The target is the ferrichrome ABC superfamily ATP binding cassette transporter, membrane protein, from Streptococcus.

Target sequence: MFEKRNRLYSSLSGGERQRVLLARALAQEPSLLLLDEPTNHLDIKYQLDLLTIVKNLQINVLAVLHDIQLACRYSDYLYLMKEGEIVYQGTPKETITPESLQAVYGVQSKVTWTEDQQAMIHYL

Starting binder, the first reference: MIEIKTVNFEGRDLKIVGEKDDDGNEQYIALGADLKSKEPPVYMILEADGKNRREALLKAALHILNR

Co-folded model of the target and the binder:
Amino acid sequence: MFEKRNRLYSSLSGGERQRVLLARALAQEPSLLLLDEPTNHLDIKYQLDLLTIVKNLQINVLAVLHDIQLACRYSDYLYLMKEGEIVYQGTPKETITPESLQAVYGVQSKVTWTEDQQAMIHYL
Amino acid sequence: MIEIKTVNFEGRDLKIVGEKDDDGNEQYIALGADLKSKEPPVYMILEADGKNRREALLKAALHILNR
């Protein structure tokens, strides 16, 4: 049985593989679920689908993302890290600022927030 | 394949559950830590270098567990 699941897994698309891995991790009933770039190599549809699932799980989740806008949209708390160290942390609004983006990513920006608390980042 | 192991990180044992690909990279790590939260938050990490993802993940996890 275990070997048969592995063959089915290898025939799946990247988005389907990520959902299977998520389901397997959830079967362990974690109190904190860690996800290492769960959206990597997925097209935008699968990325949004996966993050929506994560947001609706109602468990503690900690995920590493590279997309600042998605991280702001789908998180309640952000860690902005450089060289393995926490440099800034807080809500998305507290953490993503022109100052933090310059300090961590070396980019100039303007950041505004919509009424529904989504970030609008303009790189200069 | 699902693998279960205990990793000691900064003096705390963390139960890791995930699947390794053929190169030994793990995805979807579950921790068996006792967290109490009325409304469990979704935490995210933005790691600027992309090269320290595993260390960043474990360090932030420890920060959460020690809150």

All structures and changes in binding here are computed, not measured.

## Variant 1

How does Y28V+L35A+D49Y change binding to the target?

Prediction: It erodes binding. Strand position 28 hardly meets the target either way. In the binder's loops, A35 gives up leucine's packing against target S31, L32 and N60, while Y49 trades a hydrogen bond to target E83 for packing. These losses may outweigh removing a negative charge near E83.

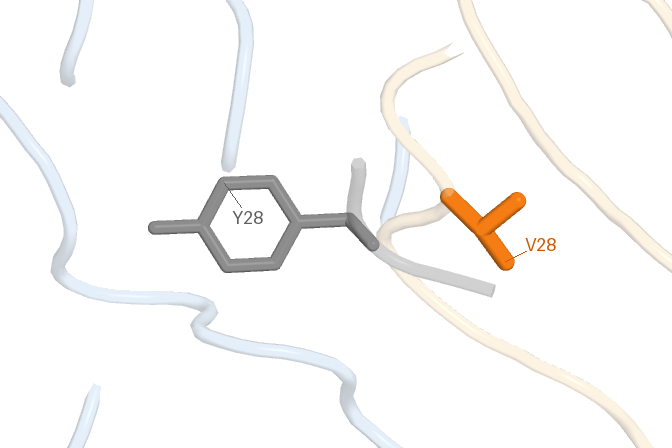
Y28V, with the old binder overlaid on the new pose and no target residue near enough to draw; close-ups show old side chains gray, new ones orange and target residues blue. The close-ups each come from a single predicted structure, whose polar contacts are dashed; some don't hold up in repeat predictions, and the text doesn't count them.

## Variant 2

If you tried L31F+E47D+I64M, what would you anticipate?

Prediction: A steep decline, with no reliable pose. In the reference, strand residue L31 and helix residue I64 cover target L32, L34, L62 and Y79, and E47 bonds to target E83's backbone. Reshaping the hydrophobic pair may spoil their fit.

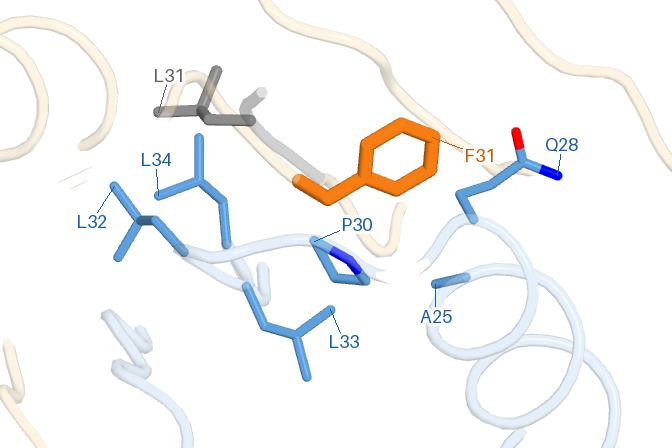
L31F near target L32 and L34.

## Variant 3

What does A33I+P40Y+E47Y mean for target engagement?

Prediction: Probably no change. Loop residue I33 keeps its backbone bond to target S31, while Y40 loses proline's packing on target Q58–N60. Strand residue Y47 swaps a hydrogen bond for packing on target M81, perhaps compensating.

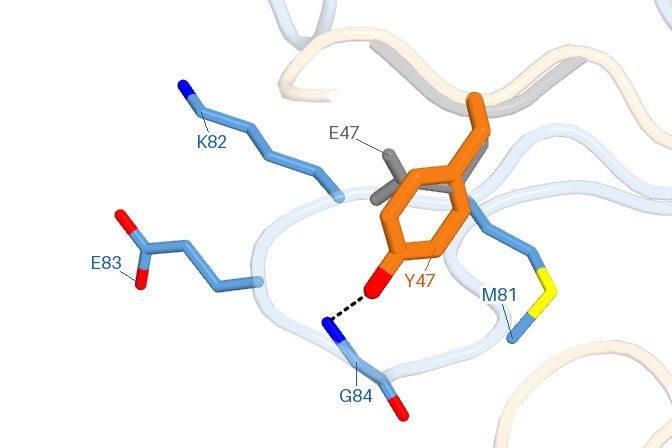
E47Y beside target M81 and E83.

## Variant 4

How does Y28D+A33I+I45V+R53K affect binding?

Prediction: It weakens binding, and the pose is uncertain. The reference's strand residue I45 sits against target L62, V64, Y79 and M81, and helix residue R53 forms salt bridges with target D36 and E37. Shorter replacements may reach less well, though the other edits could contribute.

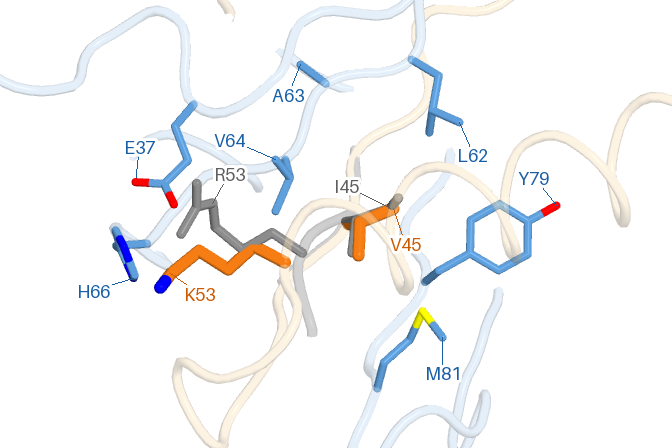
I45V and R53K near target E37, V64 and M81.

## Variant 5

What would you expect from G32Y+E47R+R53Y+A61Q?

Prediction: A decline, without a trustworthy pose. Tyrosine cannot reproduce R53's salt bridges, and glutamine puts a polar group where helix residue A61 meets target L34. Either might hurt, but neither is tested alone.

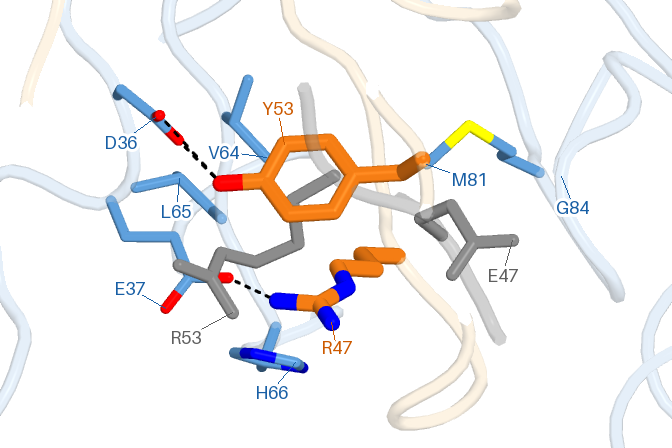
E47R and R53Y near target D36, E37 and M81.

## Variant 6

What follows for engagement from Y28K+A56R+A61I?

Prediction: Probably much weaker engagement, with the pose unresolved. The reference's helix alanines rest on target M81 and L34. Added charge at 28 and 56, or bulk at 61, may suit these nonpolar surroundings poorly.

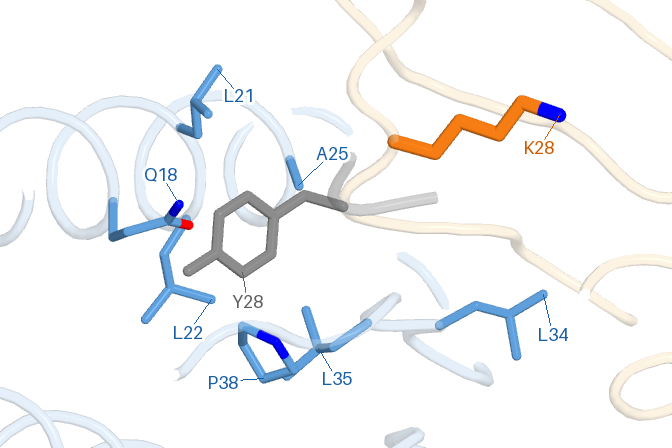
Y28K, overlaid on the earlier design's pose, near target L21, L34 and L35.

## Variant 7

What does M44L+L46I+I64L do to binding?

Prediction: It reduces binding. Strand residues M44 and L46 pack around target A71 and pair backbones with target Y77, Y79 and M81. Their replacements lose these contacts, and helix residue L64 only grazes the target. Shape seems to matter beyond hydrophobicity.

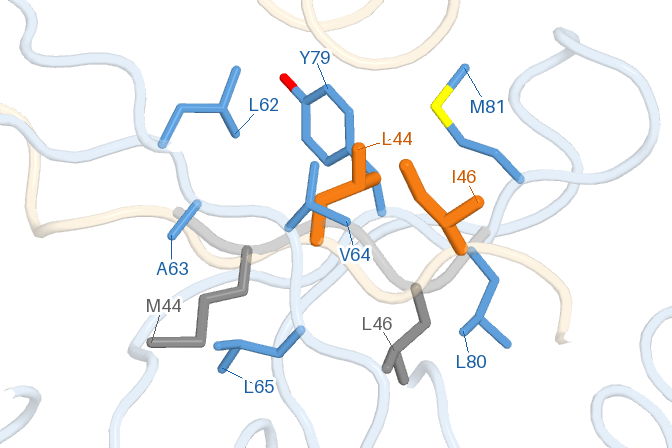
M44L and L46I near target A63, L65 and Y79.

## Variant 8

What outcome would you anticipate for I45T+L46E+I64V?

Prediction: A large decline, with no dependable pose. All three positions cover hydrophobic target surface in the reference. Glutamate would bring charge toward target I68, A71 and L80, probably at a cost, while threonine and valine offer less nonpolar area.

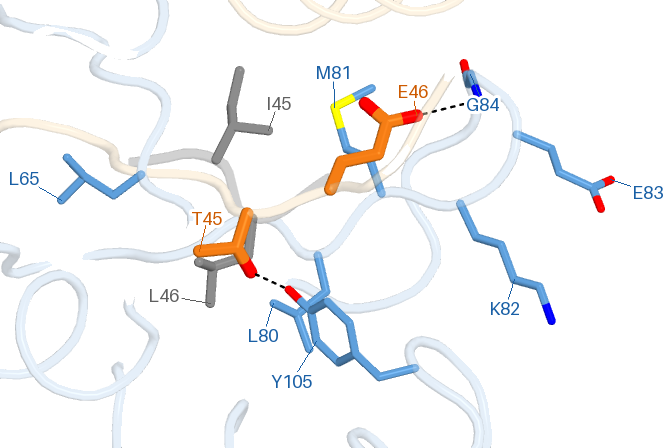
L46E and I45T near target L65, L80 and M81.

## Variant 9

What is the consequence of I45L+E47Q+L57Q for engagement?

Prediction: Probably little difference. L45 keeps the strand pairing and most packing, and Q47 trades its hydrogen bond for contact with target V64. On the helix, Q57 leaves target L62 but hydrogen-bonds to target D36, suggesting room for polarity there.

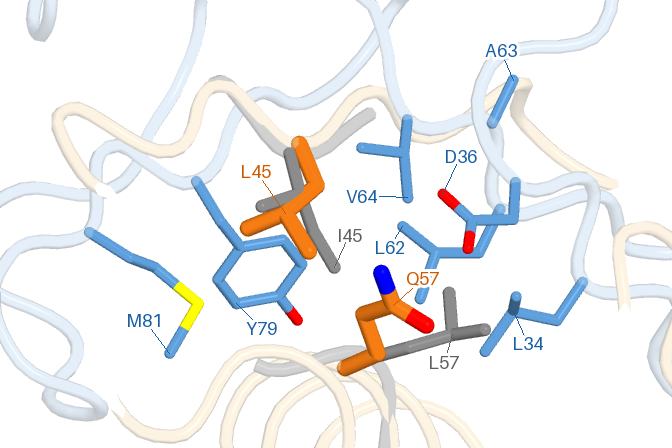
I45L and L57Q near target D36, L62 and V64.

## Variant 10

How does Y28I+P41R+A56I change binding?

Prediction: It boosts binding, making this the reference. Strand residue R41 adds backbone bonds to target N60 and V61, plausibly helped by replacing proline, which has no backbone NH. I56 still packs on target M81, and I28 remains peripheral. No edit's share is isolated.

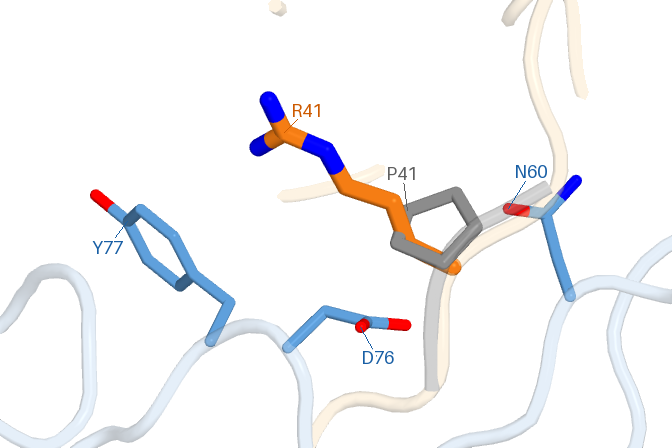
P41R beside target N60, D76 and Y77.

## Variant 11

If you tried A30G+E47D+H63N, what would you expect?

Prediction: An improvement, and the edits carry forward. Strand residues G30 and D47 make fewer contacts than their predecessors, while helix residue N63 preserves the hydrogen bond to target Y79. Binder I29 and L31 gain contacts, so glycine may let their strand settle.

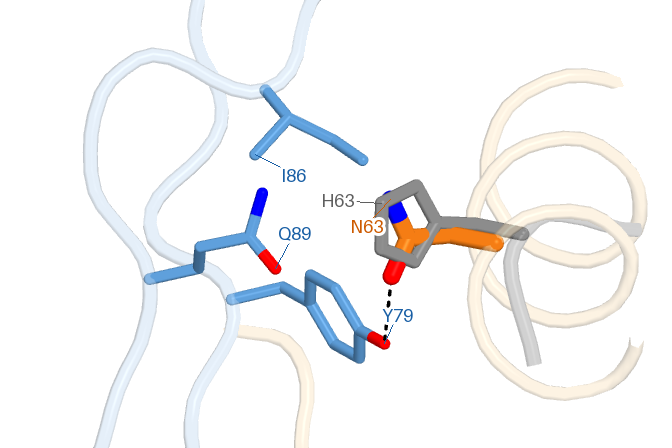
H63N near target Y79, I86 and Q89.

## Variant 12

What does D34T+N63R+I64V mean for engagement?

Prediction: Probably weaker engagement. On the helix, R63 loses its hold on target Y79, and the smaller V64 no longer reaches target L62, either of which could explain it. Loop position 34 still just brushes target S31.

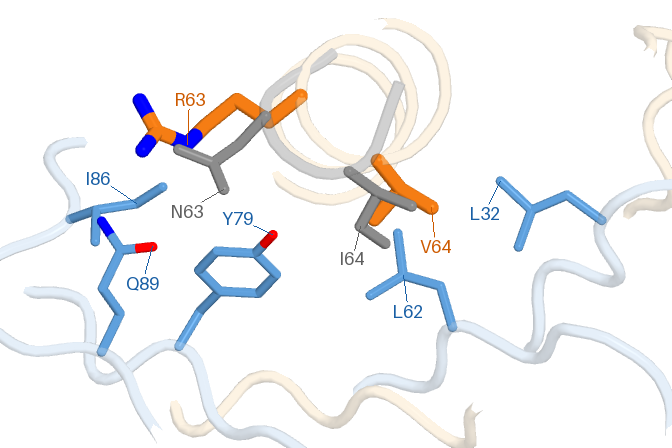
N63R and I64V near target L62, Y79 and I86.

## Variant 13

How does I29Y+L46M+K59Q affect binding?

Prediction: It erodes binding. Strand residue Y29 shifts from target A25 to L21, and M46 retains most of leucine's contacts. Helix residue Q59 loses both the salt bridge to target E85 and packing on target M81, a plausible cause.

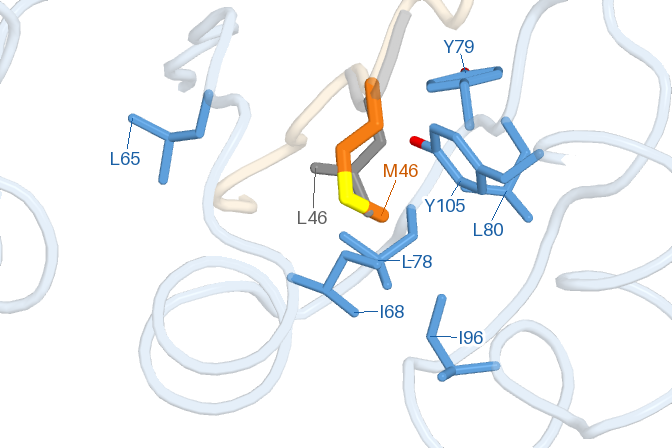
L46M among target L65, I68 and L80.

## Variant 14

What would you anticipate from I29L+G32P+R67Q?

Prediction: An improvement, giving a new reference. L29 keeps isoleucine's contacts. Loop residue P32 gains a backbone bond to target S31, perhaps by stiffening the turn, and terminal Q67 bonds to target Y79 instead of Y77.

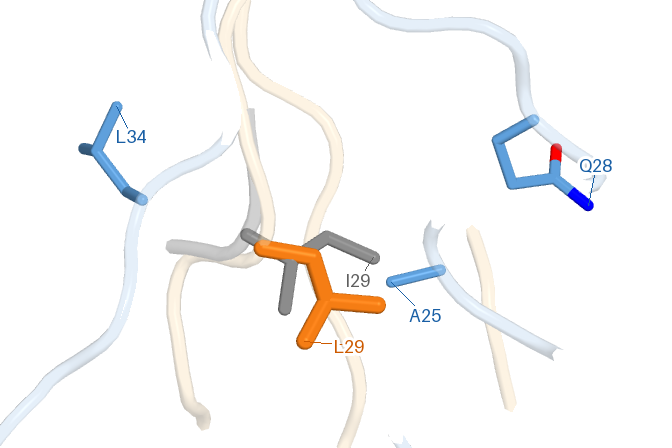
I29L near target A25, Q28 and L34.

## Variant 15

What follows for engagement from E39L+V42A+Y43F?

Prediction: Probably far weaker engagement. Strand residue A42 keeps its backbone bonds but loses packing on target V54 and S75. F43 retains tyrosine's contacts, and loop position 39 stays marginal. The missing valine bulk may matter, but the contacts hardly explain so large a drop.

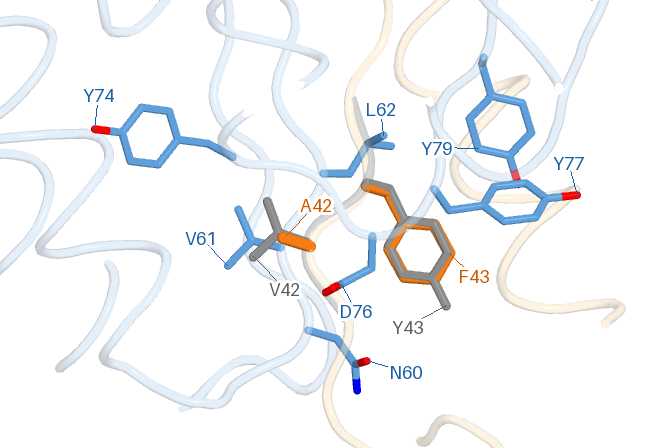
Y43F and V42A near target L62, Y77 and Y79.

## Variant 16

What does M44S+R53K+N63D do to binding?

Prediction: It weakens binding. S44 hydrogen-bonds to target S75 but abandons target A71 and Y74. K53 bridges only to target E37, losing D36, while D63 keeps asparagine's contacts. The new bond apparently cannot repay the losses.

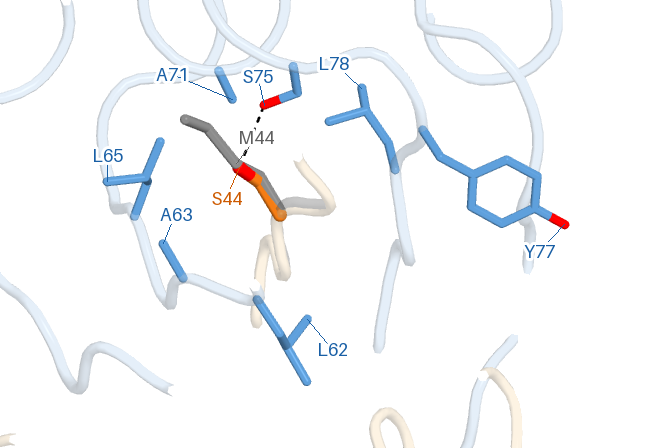
M44S near target L65, A71 and S75.

## Variant 17

What outcome would you expect for G18F+K20V+D22E+D34P?

Prediction: An improvement, so these edits stay. Strand positions 18 and 20 and loop position 22 make no lasting target contact before or after, and position 34 still only skims target S31. The contacts do not explain the gain.

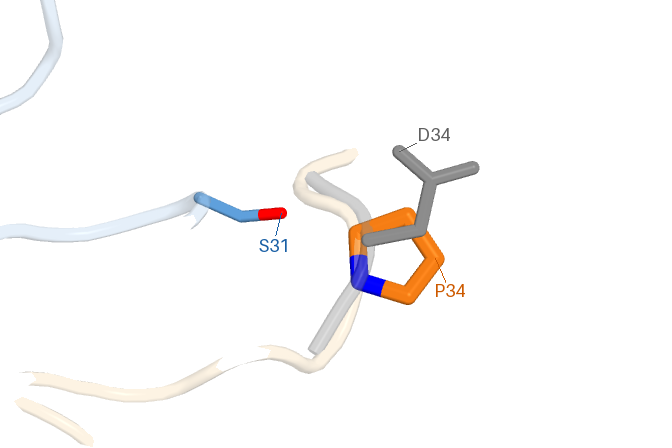
D34P beside target S31.

## Variant 18

What is the consequence of L29K+I56A+A60V for engagement?

Prediction: Probably much weaker engagement. Strand residue K29 stops packing on target A25, and helix residue A56 loses target V64. V60 reaches target I86, but binder I45, L57 and K59 each shed a contact, suggesting a poorer overall fit.

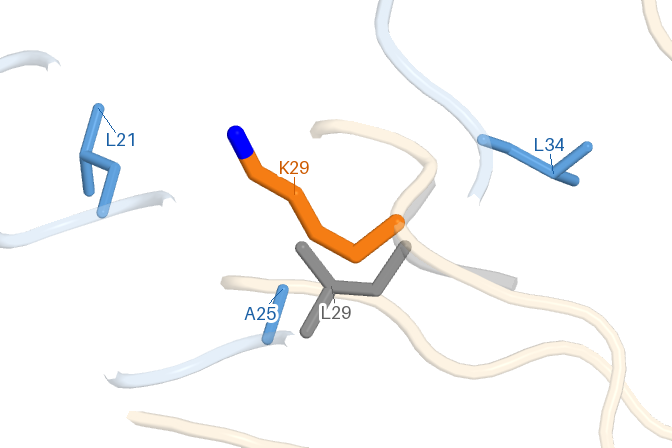
L29K near target L21, A25 and L34.

## What the target favors

Variant 17 is the best design, combining the edits of variants 10, 11, 14 and 17. It is predicted to bind far better than the start, with a confidently modelled interface.

Final sequence: MIEIKTVNFEGRDLKIVFEVDEDGNEQILGLPAPLKSKEPRVYMILDADGKNRREILLKAALNILNQ

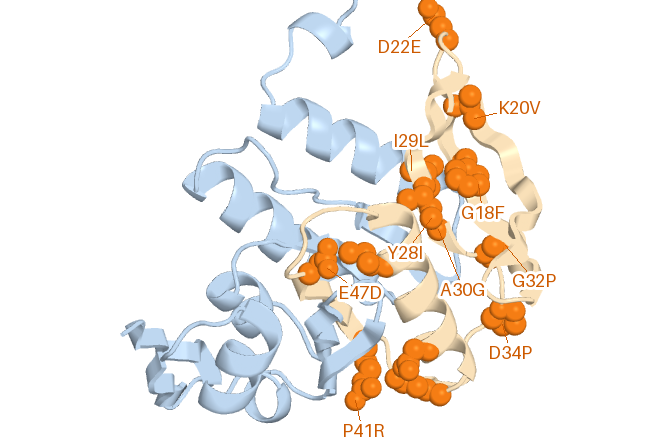
The final complex, with the target pale blue, the binder pale orange and changed side chains as orange spheres.

The predictions favor a binder that completes the target's sheet. Binder residues 41–48 pair backbones with target V61–L65 on one side and D76–M81 on the other, while binder L29 and L31 pair with target S31–L34. Binder V42, M44, I45 and L46 supply closely fitting hydrophobic side chains, with leucine tolerated at 45. On the helix, I56, A60 and I64 cover the nonpolar patch around target L62, V64, Y79 and M81.

Around this core, the predictions favor binder R53 against target D36 and E37, binder K59 against target E85, and a compact hydrogen-bonding residue such as N63 at target Y79. Binder position 47 accepts varied side chains.

Since edits always come in groups, individual effects remain inferences. The predictions argue against shrinking or charging the hydrophobic contacts, reshaping binder positions 44, 46 or 64, and giving up the helix's salt bridges.